The target was an FeS cluster biogenesis domain-containing protein from Lactobacillaceae.

Target sequence: MLNLHVTPSMQQLMADKRLSDRPLLLITDDGGGRYSLSGGACTIGAKFSLIVLTAPDARYPLSIQNDADWSLKTSDYDAAFMGPGLVLDYKNHQIQLRDNAGLLDSAVEIADGAAVLAAFNQGIVAKGESC

Starting antibody Fv, with heavy (HC) and light (LC) chains each numbered sequentially: VH: EVQLVESGGGLVQPGRSLRLSCTASGFSIKSGLMSWVRQAPGKGLEWVAEIENEANNYHTEYAESVKGRFTISRDDSKSIVYLQMNSLRTEDTALYYCTYVAKRLSQDGEYPFYYMIVWGKGTTVTVSS VL: DIQMTQSPSSVSASVGDRVTITCRASQSVNKYVNWYQQKPGKAPKLLIYAANILQSGVPSRFSGSGSGTDFTLTISSLQPEDFASYFCQQGYVLPFTFGGGTKVEME

Predicted structure:
């Protein structure tokens, strides 16, 4: 079972964006999935995205317990890339995800799930920023 | 379901060539670090080669025992990793596993570290005269 | 190259036993040792990474510890499905190297 600590700065960021009460996904961005933003990672580690939904997505049934009271879910596939002691932190204008083994992603992206899914359904991969 | 499936193994004579393929299904290899690990009959495991993703310029590394003879490559559009094995020797006889490697950073971000998070079922290469 | 010396090479044990396997690196690998389980005729499976972190879906009877050069894998209460070979591996510097393996077999 995954547990996420959301730091005060990260909670404030989501509150400022009015996204705290939306259904959320935390997933890997492997370049080919339904909610993929880009064709590849710019960092050494895996790339992660925080996807904001209009409604829950049954393909992602795994709940992530968290101390921000977010409705946060993922899949068994995505969970395999995340370890215990997850922390999501906003600092230096970037969103960082880490676990007890170390840093997972230093530049997590927030994306509108409807927009990303619309691009995917048209056969167009939504582009994220590259290094 | 997440899966890696190797193919292309067989019986070959020393000095010949063989190309292994590894096909991924249920996930994309596009952003992943991919590697080959082999296991000789009744022996332990030996890392053979790895290939980085496009963002890291497809950088490759090889075990010294195969350097200059083996070439790892990938075709992300087909989700396939290859191992071209030239100038095969009897000591290359092994079960060859394709792996998806998790590449992580330490807490301070200074050092990468690695573990093989997904393994294929392997394909057997036998080199004998 | 960093050599990984694993011991014992085999252990005979019964269901319910506590089994401890050790792995020594020839130089410091920080905490970046991984443990894999391999059942006969099967591919290896990741159990533990970064010395002490259980991979998703791995039973809590498996635990790991260590840093620097000395590492252990412990099975607190051996189950029938745990009779297998176990390998440590340093994932710190290339070339990645494995221990020689430990076969855990029924007494």

All structures and effects on binding were computed, and none was tested by experiment.

## Variant 1: HC S31→K

With HC S31→K, the binder ended up with better predicted binding, and the variant became the current lead. Serine in this CDR-H1 position had rested against target D30. Lysine lay along target D29, D30 and G31 and formed a salt bridge with D29, while HC S28 gained a backbone hydrogen bond to target D30. A long, positive side chain apparently suited this acidic loop.

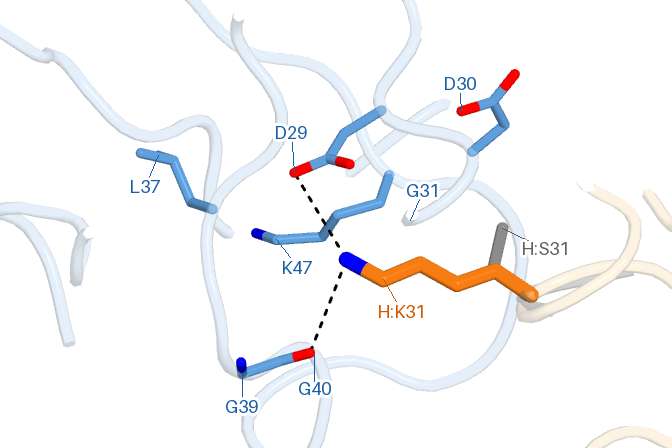
HC S31→K near target D29, D30 and G31, with the old side chain gray, the new one orange and target residues blue. Throughout, dashed lines are the polar contacts of just the one model drawn; only those that persist from model to model count as bonds in the text.

## Variant 2: HC R104→Y + HC S106→M

Taking on HC R104→Y + HC S106→M resulted in a large predicted loss of binding. In CDR-H3, the arginine had made a salt bridge with target D99, hydrogen-bonded to the backbone of target G102 and leaned on target L104. The serine had only grazed target A101 to L103. The variant could not be placed reliably. Losing the charge pair was a plausible cost, but the comparison did not separate the mutations.

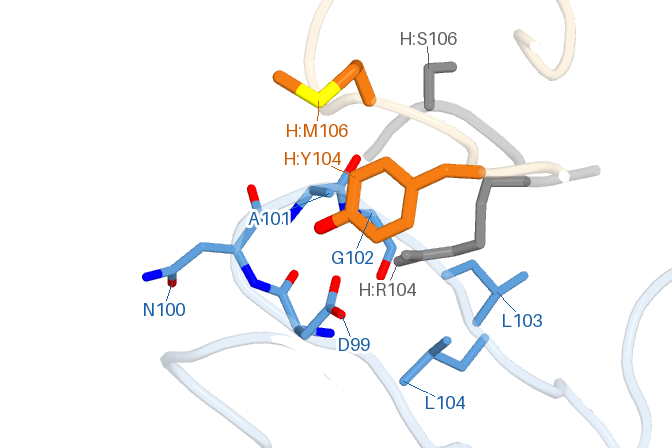
HC R104→Y + HC S106→M, laid onto the earlier design's pose beside target D99 to L104.

## Variant 3: LC Y49→L

LC Y49→L was predicted to impair binding severely. This framework tyrosine had made only glancing contact with target M82, G83, D99 and A101, and leucine yielded no dependable model of the complex. Such light contacts did not explain so large an effect.

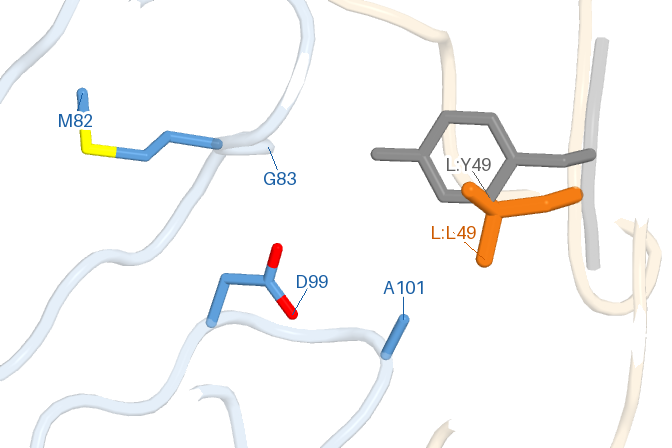
LC Y49→L beside target M82, G83, D99 and A101.

## Variant 4: HC Y100→W + LC Y49→F

The modeled affinity of HC Y100→W + LC Y49→F sank far below that of the current lead. HC Y100 had packed against F81 in a target helix, and the variant's binding geometry was uncertain. Keeping both positions aromatic was not enough: the larger ring system, the missing hydroxyls or both may have been responsible.

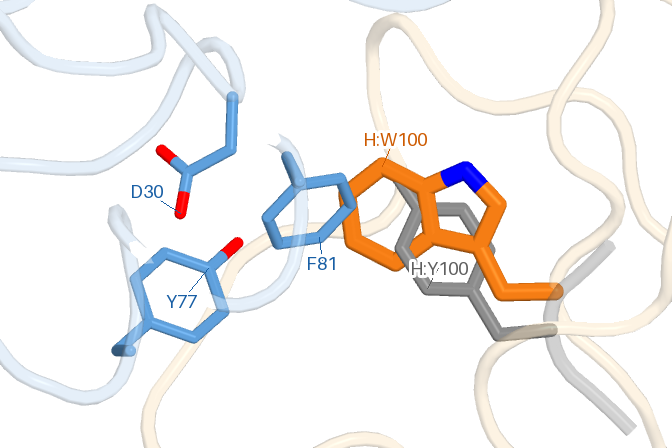
HC Y100→W beside target D30, Y77 and F81.

## Variant 5: HC S28→G + HC I117→R

The computed effect of HC S28→G + HC I117→R, judged against the current lead, was a large reduction in binding. The serine had hydrogen-bonded to target D30, and the isoleucine had covered target A80 and F81. No trustworthy pose emerged. Glycine removed a hydroxyl and arginine brought charge to a nonpolar patch, either of which could have hurt.

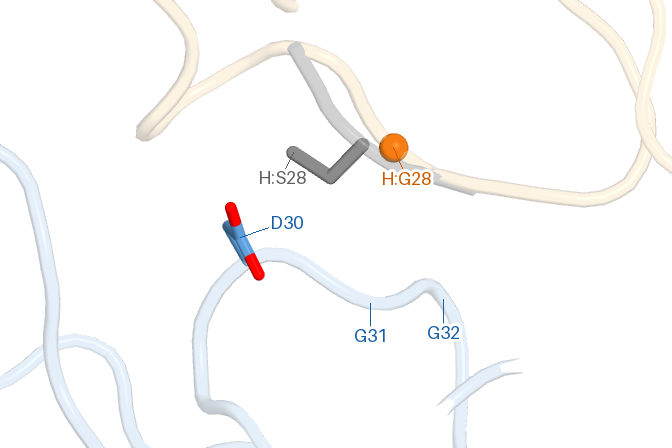
HC S28→G beside target D30, G31 and G32.

## Variant 6: HC Y111→V

As for HC Y111→V, the binder was predicted to bind better, and the mutation was carried forward. Neither residue held a steady contact with the target, but HC Q107 gained a hydrogen bond to target R98. The benefit may have been indirect, with the smaller side chain letting CDR-H3 settle differently.

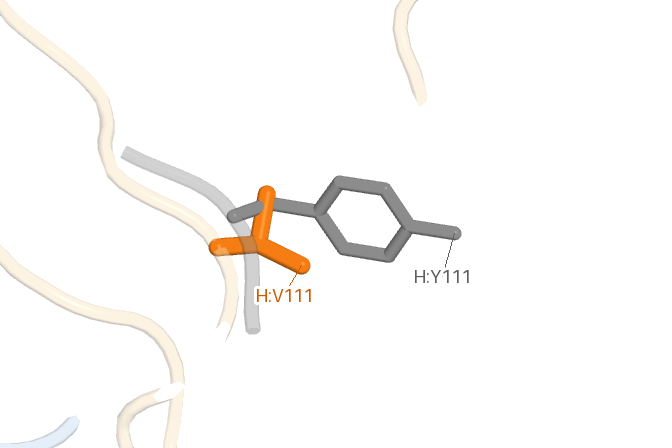
HC Y111→V, with no target residue close enough to be drawn.

## Variant 7: HC I29→R + HC L105→F

Adopting HC I29→R + HC L105→F brought a predicted improvement in binding, and both entered the current lead. Phenylalanine kept leucine's packing against target I44 and L103 and its main-chain hydrogen bond with target L103, and also reached target G45. HC position 29 merely brushed target D30 before and after. The added packing was the visible change, but neither mutation could be credited alone.

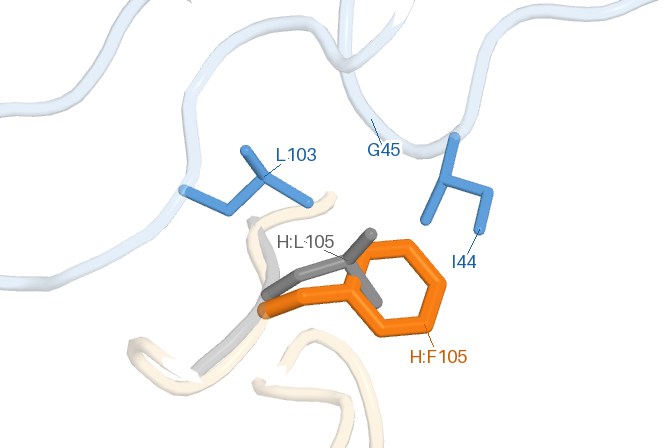
HC L105→F beside target I44, G45 and L103.

## Variant 8: HC Q107→D + HC D108→P

The expected affinity of HC Q107→D + HC D108→P fell far below that of the current lead. Glutamine had hydrogen-bonded to target R98 and the backbone of target D99, and had lain against target G102. Aspartate exchanged these contacts for a salt bridge with target R98. The pose shifted, and HC F105 lost target G45. The new charge pair seemingly could not offset the lost contacts, the proline's constraint on the loop, or both.

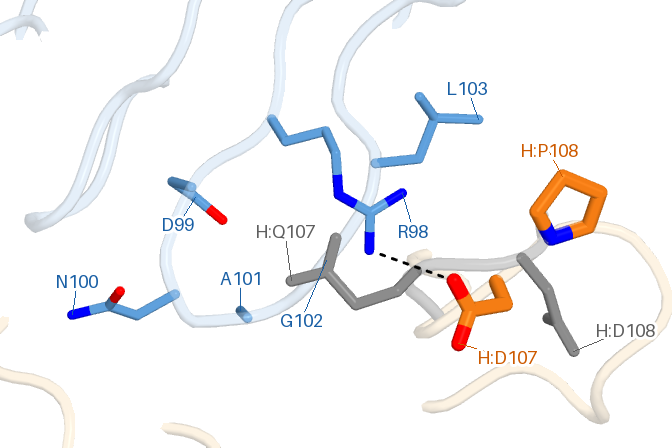
HC Q107→D + HC D108→P beside target R98 to L103.

## Variant 9: HC F105→L + LC I53→L

HC F105→L + LC I53→L greatly weakened modeled binding. HC L105 held target I44 and L103 but gave up target G45, while HC K103 gained contact with target I44. In CDR-L2, leucine kept target A101 but traded target P84 for N100. Isoleucine's branching may have fitted better there, although the paired change left the cause open.

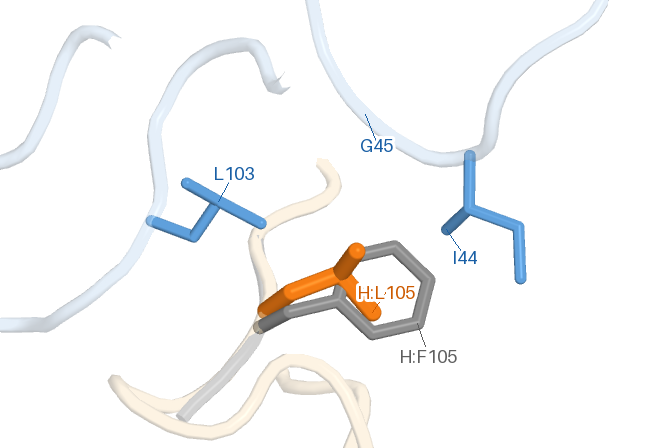
HC F105→L beside target I44, G45 and L103.

## Variant 10: HC Y100→D

Relative to the current lead, the predicted effect of HC Y100→D was a reduction in binding. Aspartate lost tyrosine's packing against target F81 and instead hydrogen-bonded to target Y77, while HC I117 gained contact with target A80. This aromatic face of the helix appeared to favor a ring over a small, charged group that is costly to strip of water.

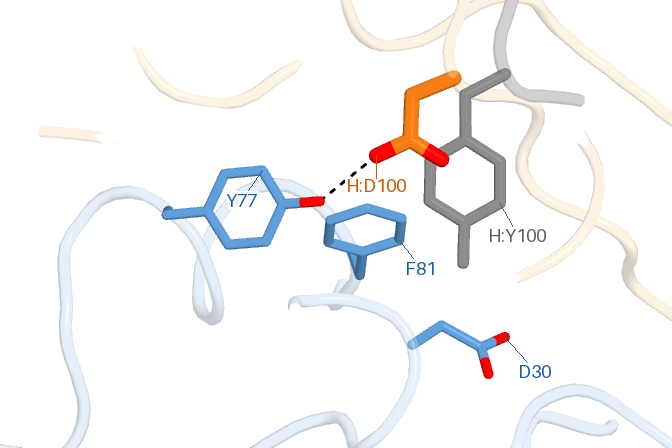
HC Y100→D beside target D30, Y77 and F81.

## Variant 11: HC P112→L

With HC P112→L, predicted binding ended up about as before, and the current lead stood. Proline had made no steady contact, and leucine just skimmed target A101 and G102. The pose shifted: HC N56 engaged target I44 and HC K31 reached target G40, while hydrogen bonds from HC R104 to target G102 and from HC Q107 to target R98 disappeared. Gains and losses seemed to cancel.

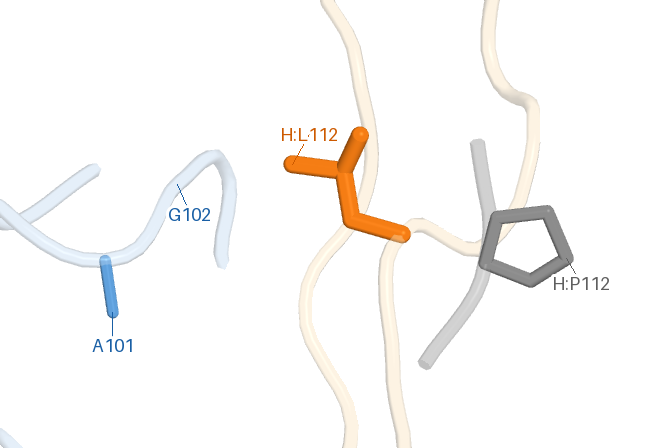
HC P112→L beside target A101 and G102.

## Variant 12: HC F105→L + HC P112→L

When the binder took on HC F105→L + HC P112→L, the result was improved computed binding and a new current lead. HC L105 now retained all of phenylalanine's contacts, including target G45. HC N56 met target I44, and HC K103 hydrogen-bonded to that residue's backbone and touched target G45. The hydrogen bonds to target G102 and R98 were again lost.

Since HC P112→L alone had been neutral, leucine appeared preferable at HC 105 once HC L112 was present. This also cast suspicion on LC I53→L in variant 9, though the loop there had differed.

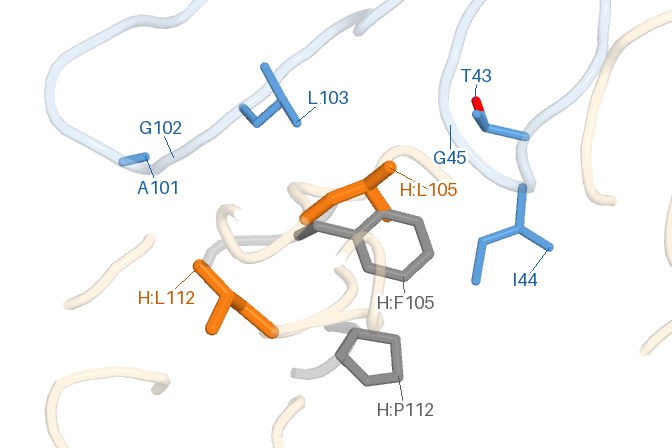
HC F105→L + HC P112→L beside target I44, G45 and A101 to L103.

## Variant 13: HC N56→P + HC F113→L

The predicted affinity of HC N56→P + HC F113→L dropped below that of the current lead. Proline in CDR-H2 lost asparagine's contact with target I44, and leucine lost phenylalanine's with target A101, which LC Y49 now touched. HC K31 also lost its salt bridge to target D29 and its packing against target D29 and D30. Either mutation might have loosened the wider fit.

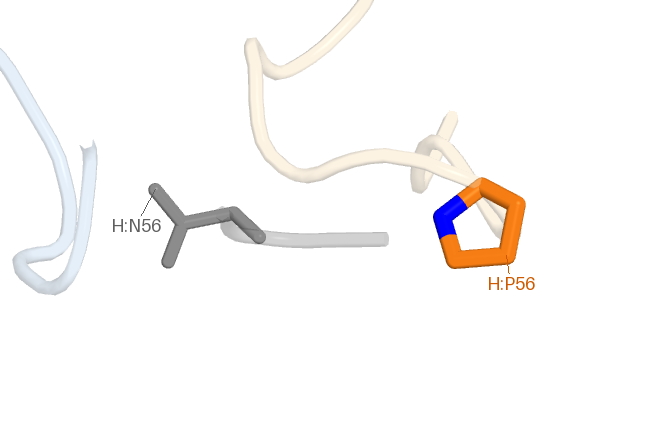
HC N56→P, with the old binder laid onto the new pose and no target residue near enough to be drawn.

## Variant 14: HC S106→M

HC S106→M was expected to impair binding sharply. Serine had scarcely reached target L103, whereas methionine pressed against target A101. HC R104 gained a hydrogen bond to the backbone of target F81 but lost packing against target D99, while HC N56 left target I44 and HC L105 left target G45. The added bulk probably displaced useful contacts. This mutation alone could thus have accounted for variant 2, leaving the cost of HC R104→Y unknown.

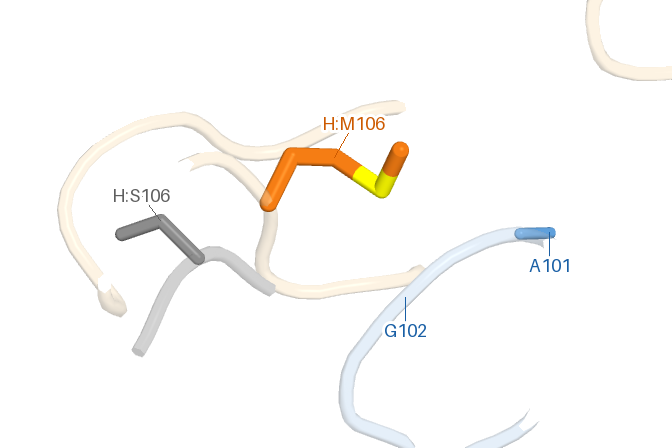
HC S106→M beside target A101 and G102.

## Variant 15: HC K31→T + HC L105→Y

Against the current lead, the modeled effect of HC K31→T + HC L105→Y was weaker binding. Threonine kept none of lysine's contacts, which had included the salt bridge to target D29 and hydrogen bonds to the backbone of target D30 and L37. Tyrosine preserved leucine's contacts, although HC N56 lost its packing and HC K103 its hydrogen bond at target I44. Variant 1 suggested that losing the lysine mattered, but the tyrosine may have contributed.

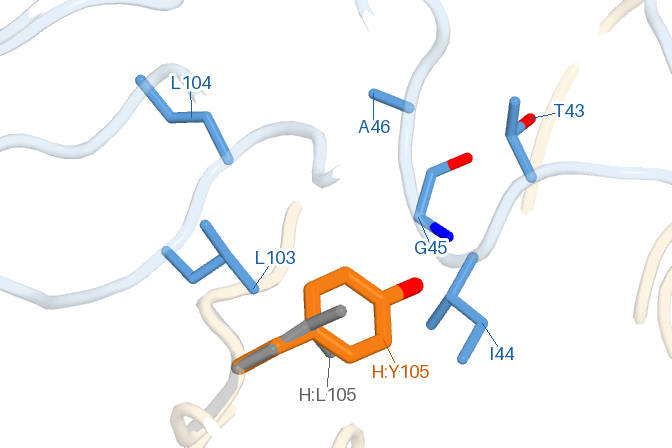
HC L105→Y beside target I44, G45 and L103.

## Variant 16: HC N56→M

As for HC N56→M, the binder was predicted to bind about as well as before, and the mutation was not kept. Methionine lay against target I44 as asparagine had, suggesting that this contact did not require an amide.

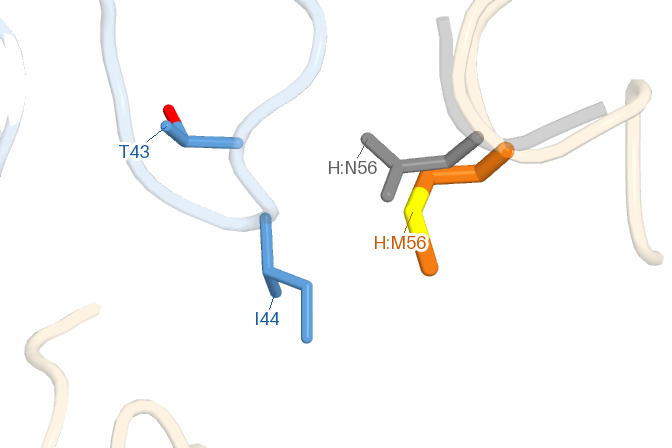
HC N56→M beside target T43 and I44.

## The final design and the target's preferences

Variant 12 was the best design, with predicted binding far better than that of the start. It carried HC I29→R + HC S31→K + HC Y111→V + HC P112→L, with HC 105 back at leucine.

Final sequence: VH: EVQLVESGGGLVQPGRSLRLSCTASGFSRKKGLMSWVRQAPGKGLEWVAEIENEANNYHTEYAESVKGRFTISRDDSKSIVYLQMNSLRTEDTALYYCTYVAKRLSQDGEVLFYYMIVWGKGTTVTVSS VL: DIQMTQSPSSVSASVGDRVTITCRASQSVNKYVNWYQQKPGKAPKLLIYAANILQSGVPSRFSGSGSGTDFTLTISSLQPEDFASYFCQQGYVLPFTFGGGTKVEME

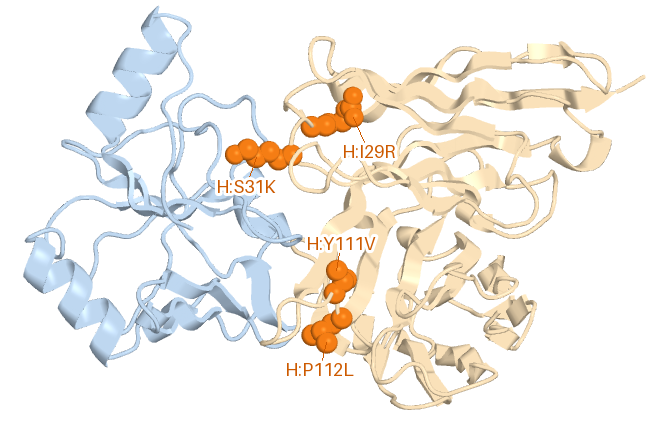
The whole final complex, with the target pale blue, the binder pale orange and side chains that differ from the start as orange spheres.

The predictions favored a long, positive side chain at HC 31, facing target D29 and D30. At the target helix they favored aromatic and nonpolar cover, with HC V2 and HC F27 on target Y77, HC Y100 on target F81, and HC I117 on target A80 and F81. In CDR-H3, HC R104 paired with target D99, and a hydrophobic residue at HC 105 bridged target I44 and L103, with leucine preferred alongside HC L112. Valine outperformed tyrosine at HC 111 and ultimately joined HC N56 against target I44, while HC F113 and LC I53 covered target A101.

The clearest changes to avoid, by these predictions, were methionine in place of the small serine at HC 106, aspartate at HC 100 and leucine at LC 49. A new salt bridge or hydrogen bond did not ensure better modeled binding when existing packing was lost.